A binder for this site had to cover a mixed surface, where exposed strands set charged side chains beside small greasy ones, with helices and loops alongside. Any polar group buried there would need a partner to make up for the water it lost. The target was an acyl-CoA thioesterase from Actinomycetes, and the binder was a 74-residue helical miniprotein. All structures and binding outcomes here were computed, and none came from an experiment.

Target sequence, possibly one domain of the protein: MVTHEEPVRVEFVDTDAGGRIHHTTALRWAERAEHQLLRAVGWPELTTFPRRRVAVEFHAPLRFGDEVVVRIRATTVGRTSITYGWSVLRGGEVCVEGSTTCVHVDADDRPSPVPDALRAALTGEAPAPEAPAPEARAPQAPAGTGAGRGPGGSDVTENWTTLSASSGA

Starting binder: NIYAEYLMRKYRSGEYSREHLLKQLDAMRRYNEREYERFKAAYERGMDISEEVLDRYIYAAETYRELYEFIAGQ

In silico complex, binder last:
Amino acid sequence: MVTHEEPVRVEFVDTDAGGRIHHTTALRWAERAEHQLLRAVGWPELTTFPRRRVAVEFHAPLRFGDEVVVRIRATTVGRTSITYGWSVLRGGEVCVEGSTTCVHVDADDRPSPVPDALRAALTGEAPAPEAPAPEARAPQAPAGTGAGRGPGGSDVTENWTTLSASSGA
Amino acid sequence: NIYAEYLMRKYRSGEYSREHLLKQLDAMRRYNEREYERFKAAYERGMDISEEVLDRYIYAAETYRELYEFIAGQ
């Protein structure tokens, strides 16, 4: 399974009045790390994975100015679902642990198979070369797209949230 | 690199012009170089970032640069 590690600094916006992270902060970081994992394996379609389940365990407090690493990998790639395991580490100490299960959906928001190219990329196994597919979607790396609006009209990059993007993804 | 393969297919099929392909390759090279510098800075500050994660960005940037030079030189 391919692992991604996202460096994060705890900012004021991440904290509550007591100077500790808000309980939802780690979820936002985990989602960002998930998107970066998908980009790192060349998969730019971030909007086809609605959340089904999230579980979080809080082990130690995090405060403004802490530098952490969000470590994430797929733990299970099912037929239509992906489960990610993720951790927030400060100096190697696991401060937050969680899992996120998402479902791959088609254009009509119906569950659909996780594309074979994405499955292979998350597991660290490249698909074997084959006869050309009718659709030529082998790198179902949805286009590297410019910044733009994500689902519901937001855009964070030209290629992906825009993947988003006004420039076509 | 799934995305690099996708771009090359769109070009070979004629769906992407040479100019559009070169623009996309350059954009992807620049993105990966910026991420490499960001991750390298975190790594040098002693954050627990593996070299494997850091290296993915530079390897991707090299792939896009090499493809760009190949296409631009035709």
């Amino acid at each position: 399974m391919v692992t991604h590690e996202e460096p994060v600094r705890v900012e004021f916006v991440d904290t509550d009045a007591g100077g500790r992270i808000h309980h939802t902060t780690a979820l936002r970081w985990a989602e960002r790390a998930e998107h970066q994992l998908l980009r790192a394996v060349g998969w730019p379609e971030l909007t086809t994975f609605p959340r089904r389940r999230v579980a979080v365990e809080f082990h130690a407090p995090l405060r403004f100015g802490d530098e952490v690493v969000v470590r994430i990998r797929a733990t299970t790639v099912g037929r239509t679902s992906i489960t990610y395991g993720w951790s927030v580490l400060r100096g190697g100490e696991v401060c937050v642990e969680g899992s996120t299960t998402c479902v791959h959906v088609d254009a009509d928001d119906r569950p659909s198979p996780v594309p074979d190219a994405l499955r292979a990329a998350l597991t660290g196994e490249a698909p074997a070369p084959e006869a050309p597919a009718p659709e030529a979607r082998a790198p179902q790396a949805p286009a590297g797209t410019g910044a733009g609006r994500g689902p519901g009209g937001s855009d964070v990059t030209e290629n992906w949230t825009t993947l988003s993007a006004s420039s076509g993804a | 690199n799934i995305y690099a393969e996708y771009l090359m297919r769109k070009y070979r099929s004629g769906e992407y012009s040479r100019e559009h392909l070169l623009k996309q390759l350059d954009a992807m090279r620049r993105y990966n170089e910026r991420e490499y510098e960001r991750f390298k800075a975190a790594y040098e500050r002693g954050m627990d970032i593996s070299e494997e994660v850091l290296d993915r960005y530079i390897y991707a940037a090299e792939t896009y640069r090499e493809l760009y030079e190949f296409i631009a030189g035709q």

Each design was made by editing the best binder so far, called the reference, and was compared with it. Edited residues always belong to the binder, and the residues they touch belong to the target.

The first design combined I2L, Q24S and Y31H. Ile2 had rested against the target's Ala117, Tyr31 had hydrogen-bonded to Gln36, and Gln24 had no lasting partner. Computed binding went down. In a shifted pose, Leu2 met Gly42, Ser24 grazed Glu158, and His31 held nothing steadily. Histidine may have been too short to replace the tyrosine hydroxyl, though the edits could not be separated.

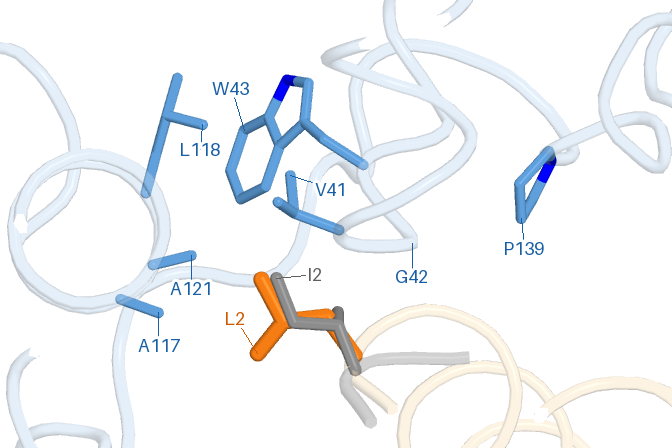
I2L near the target's Gly42, Trp43 and Ala117, with the old side chain gray, the new one orange and target residues blue. Only one of the repeated predictions is pictured each time, with dashes for its possible hydrogen bonds; a bond that most other predictions lack is treated as absent in the text.

Next came R9K, R38N and R56K. The binder's Arg9 had no regular contact, while Arg38 formed a salt bridge with the target's Glu6 and Arg56 hydrogen-bonded to the backbone of Thr3. This design was predicted to bind far more weakly, and it could not be placed reliably on the target. Asparagine lacks the charge and reach to pair with Glu6, and lysine offers different hydrogen-bond geometry from arginine, so either loss could have mattered.

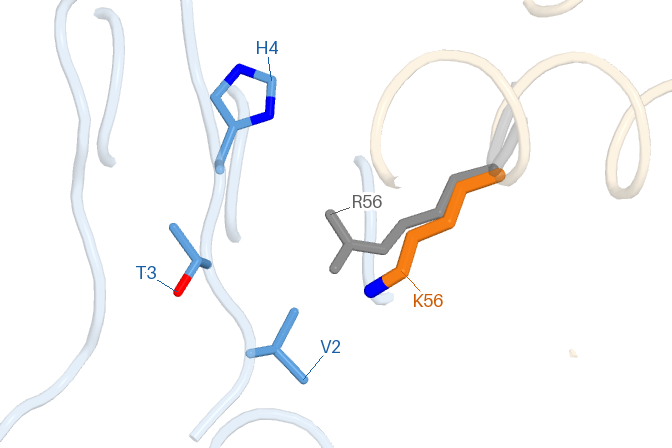
R56K overlaid on the reference pose, beside the target's Val2, Thr3 and His4.

I2L was then paired with I49E. Ile2 had touched Ala117, and Ile49, in a binder loop, had lain across the target's Glu5, Pro7 and Val69. The result was a much poorer predicted binder with no dependable pose. Leu2 had appeared in a milder setback, so suspicion fell on Glu49, which would put a carboxylate on a greasy patch next to another acid.

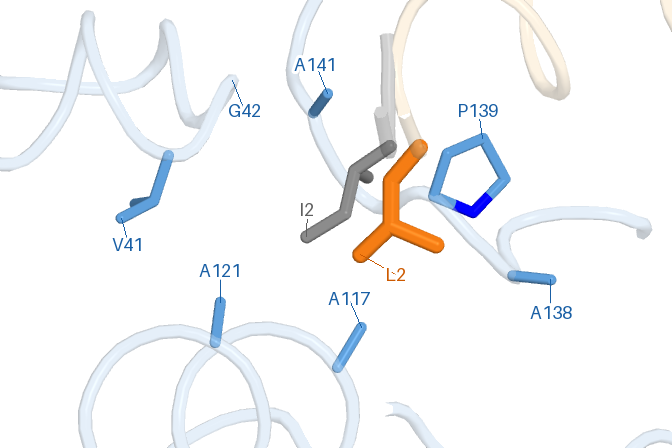
I2L overlaid on the reference pose, near the target's Val41, Gly42 and Ala117.

M47N was tested alone. Met47, in the same loop, had spread over the target's Pro7, Glu67, Val68 and Val69. Computed binding fell steeply, and no convincing complex emerged. This loss belonged to one position: a short, polar amide probably could not cover the surface that the long, flexible methionine had.

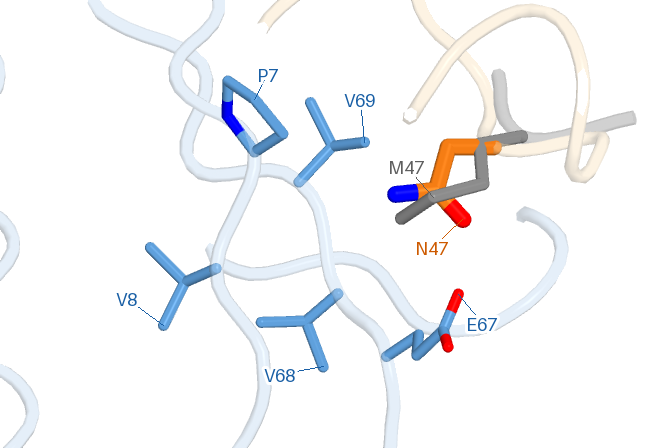
M47N among the target's Pro7, Val8, Glu67, Val68 and Val69.

Another design carried Y16W, R38S and S50K. Tyr16 had no stable partner, Arg38 had paired with Glu6, and Ser50 had hydrogen-bonded to the target's Glu5 through both backbone and side chain. It underperformed badly in silico, leaving its placement uncertain. Serine at 38 could not keep the salt bridge. Lysine near Glu5 might look attractive, but a long amine is unlikely to reproduce a serine's close-range bond.

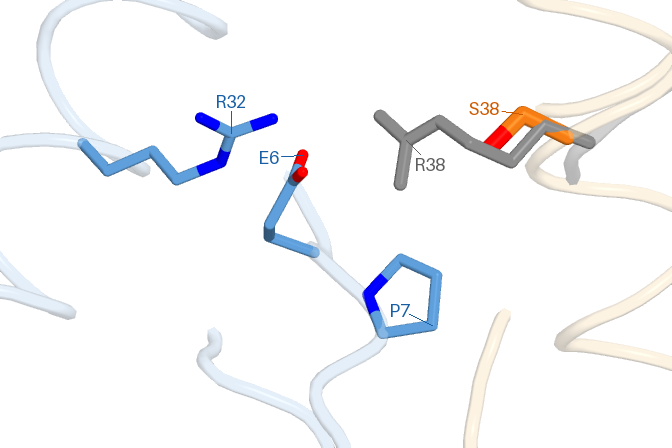
R38S overlaid on the reference pose, with the target's Glu6, Pro7 and Arg32.

R38P, R45H and R56Y replaced three arginines together. Arg38 had bridged to Glu6 and Arg56 had bonded to the Thr3 backbone, while Arg45 had formed a salt bridge with Glu67 and sat near the like-charged target Arg9. Predicted binding was far weaker, with no trustworthy pose. Proline within the second helix was a likely culprit, since it removes a backbone hydrogen bond as well as the charge, but no edit was isolated.

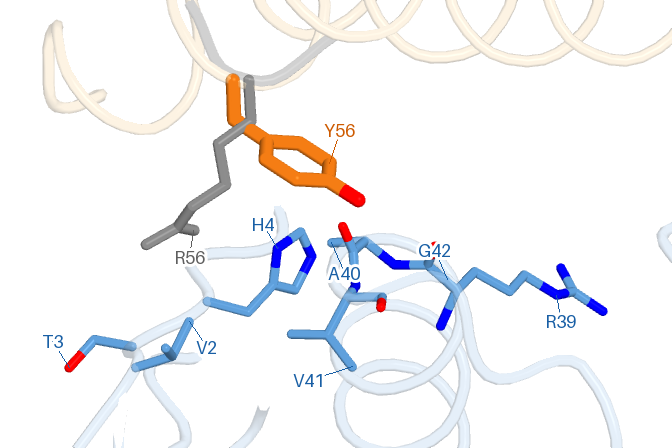
R56Y overlaid on the reference pose, near the target's Val2, Thr3, His4 and Ala40.

The following design made Y6F, Y31H and R45I. Tyr6 had only brushed the target's Ala136 and Pro139, Tyr31 had bonded to Gln36, and Arg45 had paired with Glu67. Computed binding dropped sharply, and the binder found no settled position. Y31H had been part of a smaller loss earlier, so the extra damage may have come from isoleucine leaving Glu67 without a polar partner.

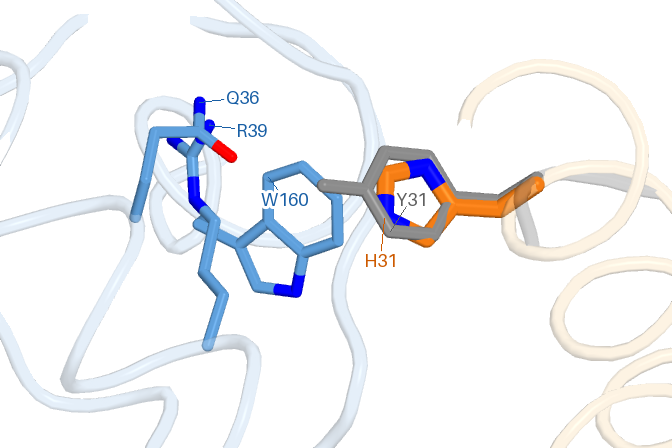
Y31H overlaid on the reference pose, beside the target's Gln36, Arg39 and Trp160.

A27N, N32H and F39H all fell in the second helix. Ala27 and Asn32 had no persistent contacts, and Phe39 had leaned on the target's His4, Glu6 and Pro7. This design outperformed the reference by a wide margin in silico and replaced it. His39 stayed against His4 and Pro7 while hydrogen-bonding to Glu6 and the backbone of Glu5. His32 grazed the target's Arg39, and Asn27 remained free. As the pose shifted, the binder's Arg38 gained a bond to the Pro7 backbone and Asp48 met Val69, although Glu35 came near the like-charged Glu6. Histidine plausibly suited this spot by keeping a flat ring while satisfying polar groups that phenylalanine could only cover.

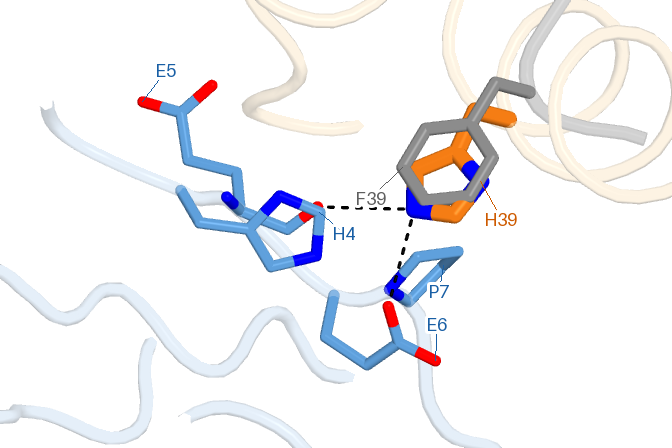
F39H against the target's His4, Glu5, Glu6 and Pro7.

On this new reference, Y6N changed a tyrosine that just skimmed the target's Ser167. Computed binding was essentially unchanged, and the edit was not kept. The pose shifted, with Asn6 lightly touching Pro44 and Pro151. One marginal contact had apparently been traded for others.

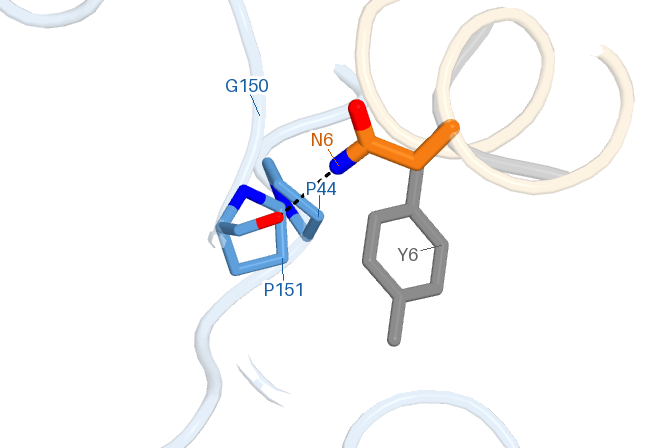
Y6N near the target's Pro44, Gly150 and Pro151, with the old binder overlaid on the new pose.

Y6N was then combined with H39F. Tyr6 had skimmed Ser167, and His39 had lain against His4 and Pro7 while bonding to Glu5 and Glu6. The design was predicted to bind much more weakly. In a different pose, Asn6 brushed Pro44, and Phe39 touched His4, Glu6 and Pro7 without the hydrogen bonds. Because Y6N alone had been neutral, this pointed to His39 as a main source of the earlier gain: Asn27 and His32 were still present and did not preserve it.

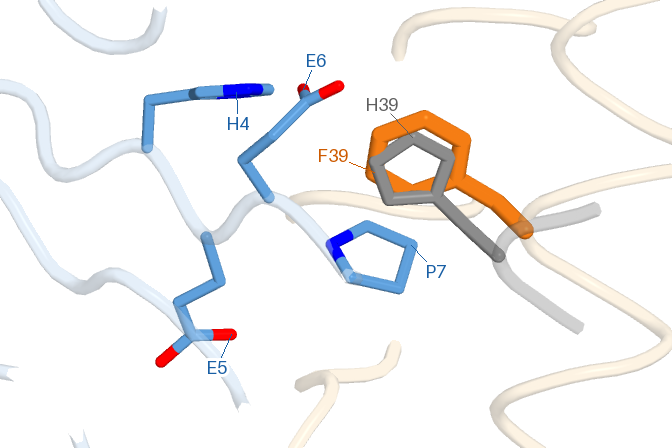
H39F beside the target's His4, Glu5, Glu6 and Pro7.

I2P altered only the isoleucine resting on the target's Ala117. Computed binding went up, and this became the reference. Pro2 settled against Gly42 and Trp43, and the shifted pose brought the binder's Arg56 onto Ala40. Proline is often comfortable at the start of a helix, and its compact ring may have fitted this target loop closely. Reaching Gly42 was probably not the whole reason, since Leu2 had reached it too in a design that lost ground.

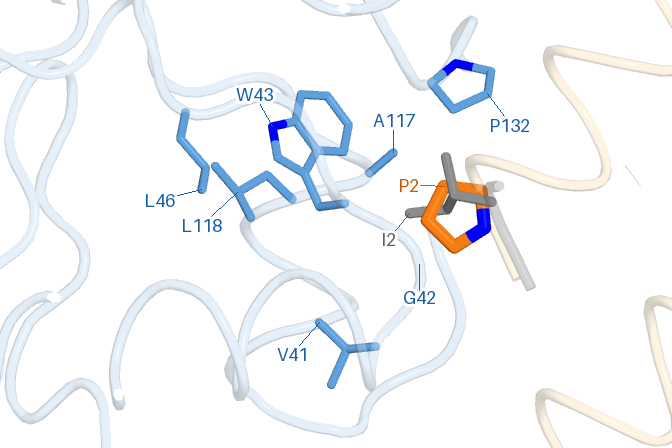
I2P near the target's Gly42, Trp43, Leu46 and Ala117.

E15K and R45H followed. Glu15 had no steady partner, and Arg45 had kept its salt bridge to the target's Glu67. The pair gave a better predicted binder, and both edits were carried forward. The pose changed, His45 hydrogen-bonded to Glu67, and Lys15 stayed unengaged. A compact polar partner may have been enough for Glu67, but the charge reversal at 15 could also have helped this acid-rich site attract the binder. The earlier loss involving R45H therefore more likely reflected its companion edits.

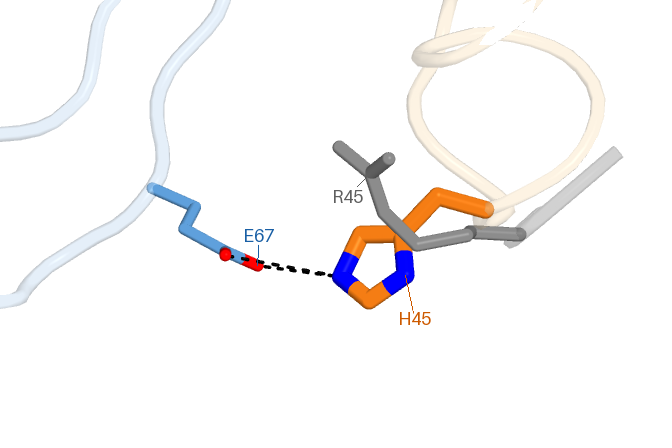
R45H beside the target's Glu67.

The next design introduced E35D, H45F and Y57F. Glu35 had sat near the like-charged Glu6, His45 had bonded to Glu67, and Tyr57 had rested on the target's His4. It underperformed severely in silico and gave no reliable pose. Phenylalanine at 45, like isoleucine before it, could offer Glu67 no hydrogen bond. Aspartate also kept the negative charge at 35, and the lost hydroxyl at 57 may have contributed.

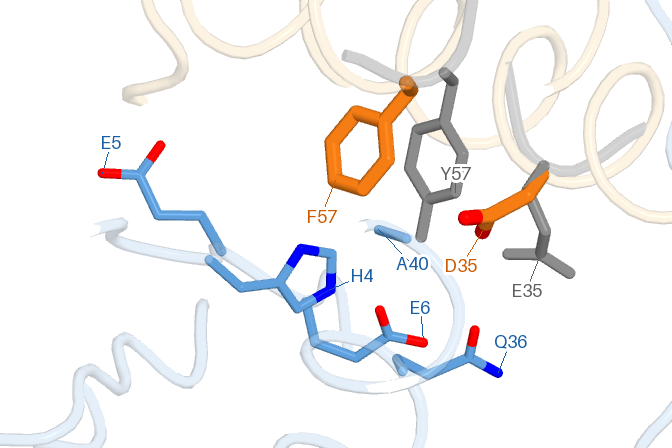
E35D and Y57F overlaid on the reference pose, near the target's His4, Glu6, Gln36 and Ala40.

M28Q, R29L and E33R were tried together. Only Met28 had a consistent contact, against the target's Pro44. The design was a poorer predicted binder. It adopted a different pose in which none of the new side chains held the target steadily. Losing a nonpolar contact with Pro44 was a reasonable explanation, though the contacts said nothing about the other edits.

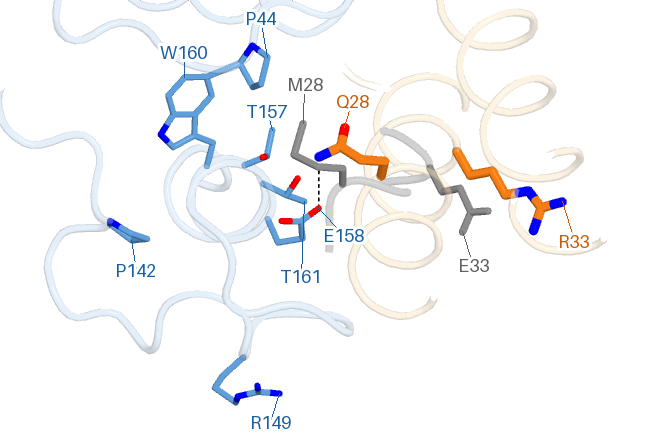
E33R and M28Q, with target residues including Pro44, Glu158 and Trp160.

D48E and I49T changed neighbours in the binder loop. Asp48 had lightly touched the target's Glu5, Val69, Arg71, Gly91 and Gly92, and Ile49 had covered Glu5, Pro7 and Val69. Computed binding went far down, and the placement was unresolved. Threonine keeps isoleucine's branching but is smaller and more polar. Together with I49E, this suggested a need for nonpolar bulk at 49, although neither edit was tested alone.

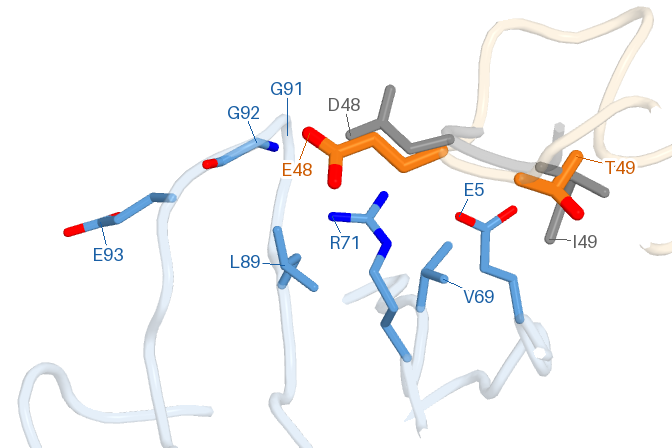
D48E and I49T overlaid on the reference pose, near the target's Glu5, Val69 and Arg71.

A further design combined M28L, H39I and Y57L. Met28 had touched Pro44, His39 had bonded to Glu5 and Glu6 while lying on His4 and Pro7, and Tyr57 had met His4. It was predicted to bind more weakly. The pose shifted, Leu28 moved to Ala141, Ile39 retained only Pro7, and Leu57 grazed Ala40. The binder's Tyr6 gained Pro134, while Tyr3 lost Leu46. As with phenylalanine, a nonpolar residue at 39 gave up the hydrogen bonds, which probably explained part of the decline.

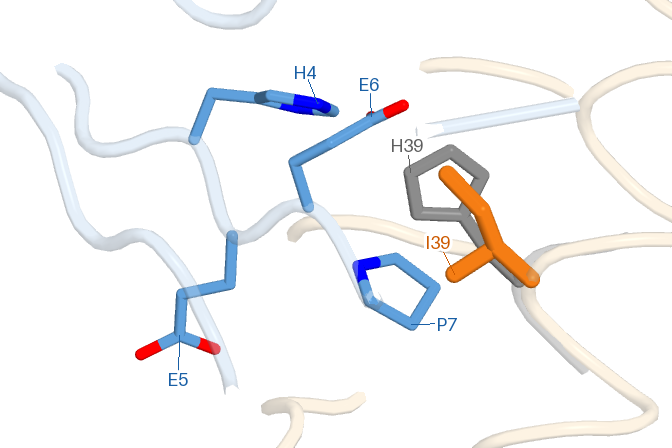
H39I beside the target's His4, Glu5, Glu6 and Pro7.

The best design overall carried I2P, E15K, A27N, N32H, F39H and R45H. It was a far better predicted binder than the start, with a confidently modelled interface.

Final binder: NPYAEYLMRKYRSGKYSREHLLKQLDNMRRYHEREYERHKAAYEHGMDISEEVLDRYIYAAETYRELYEFIAGQ

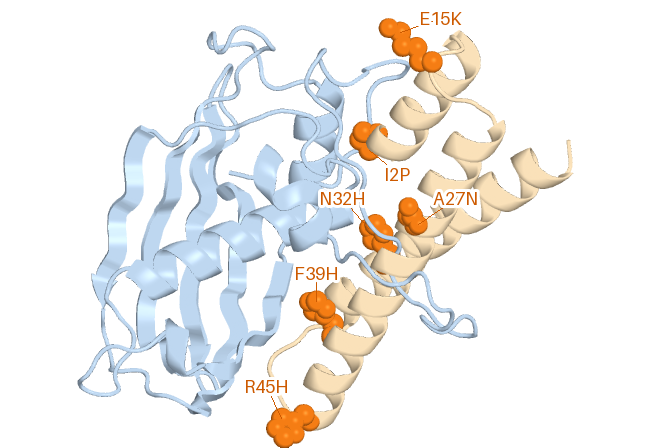
The final complex, with the target pale blue, the binder pale orange and the side chains that differ from the start as orange spheres.

For this target, the predictions favored nonpolar cover over Pro7 and Val69, surrounded by polar partners for the acids and exposed backbone. The clearest evidence supported a long nonpolar methionine at binder position 47, a hydrogen-bonding histidine ring at 39, and a compact proline at 2 against the target's Gly42 and Trp43. Evidence from combined edits favored hydrophobic Ile49, positively charged Arg38 for Glu6, small polar Ser50 for Glu5, and histidine or arginine at 45 for Glu67. It also supported keeping Arg56 for the Thr3 backbone, Tyr31 for Gln36, Met28 against Pro44 and Tyr57 against His4, while binder position 6 tolerated a change. The predictions argued against polar residues at 47 or 49, purely nonpolar ones at 39 or 45, and giving up the arginine at 38.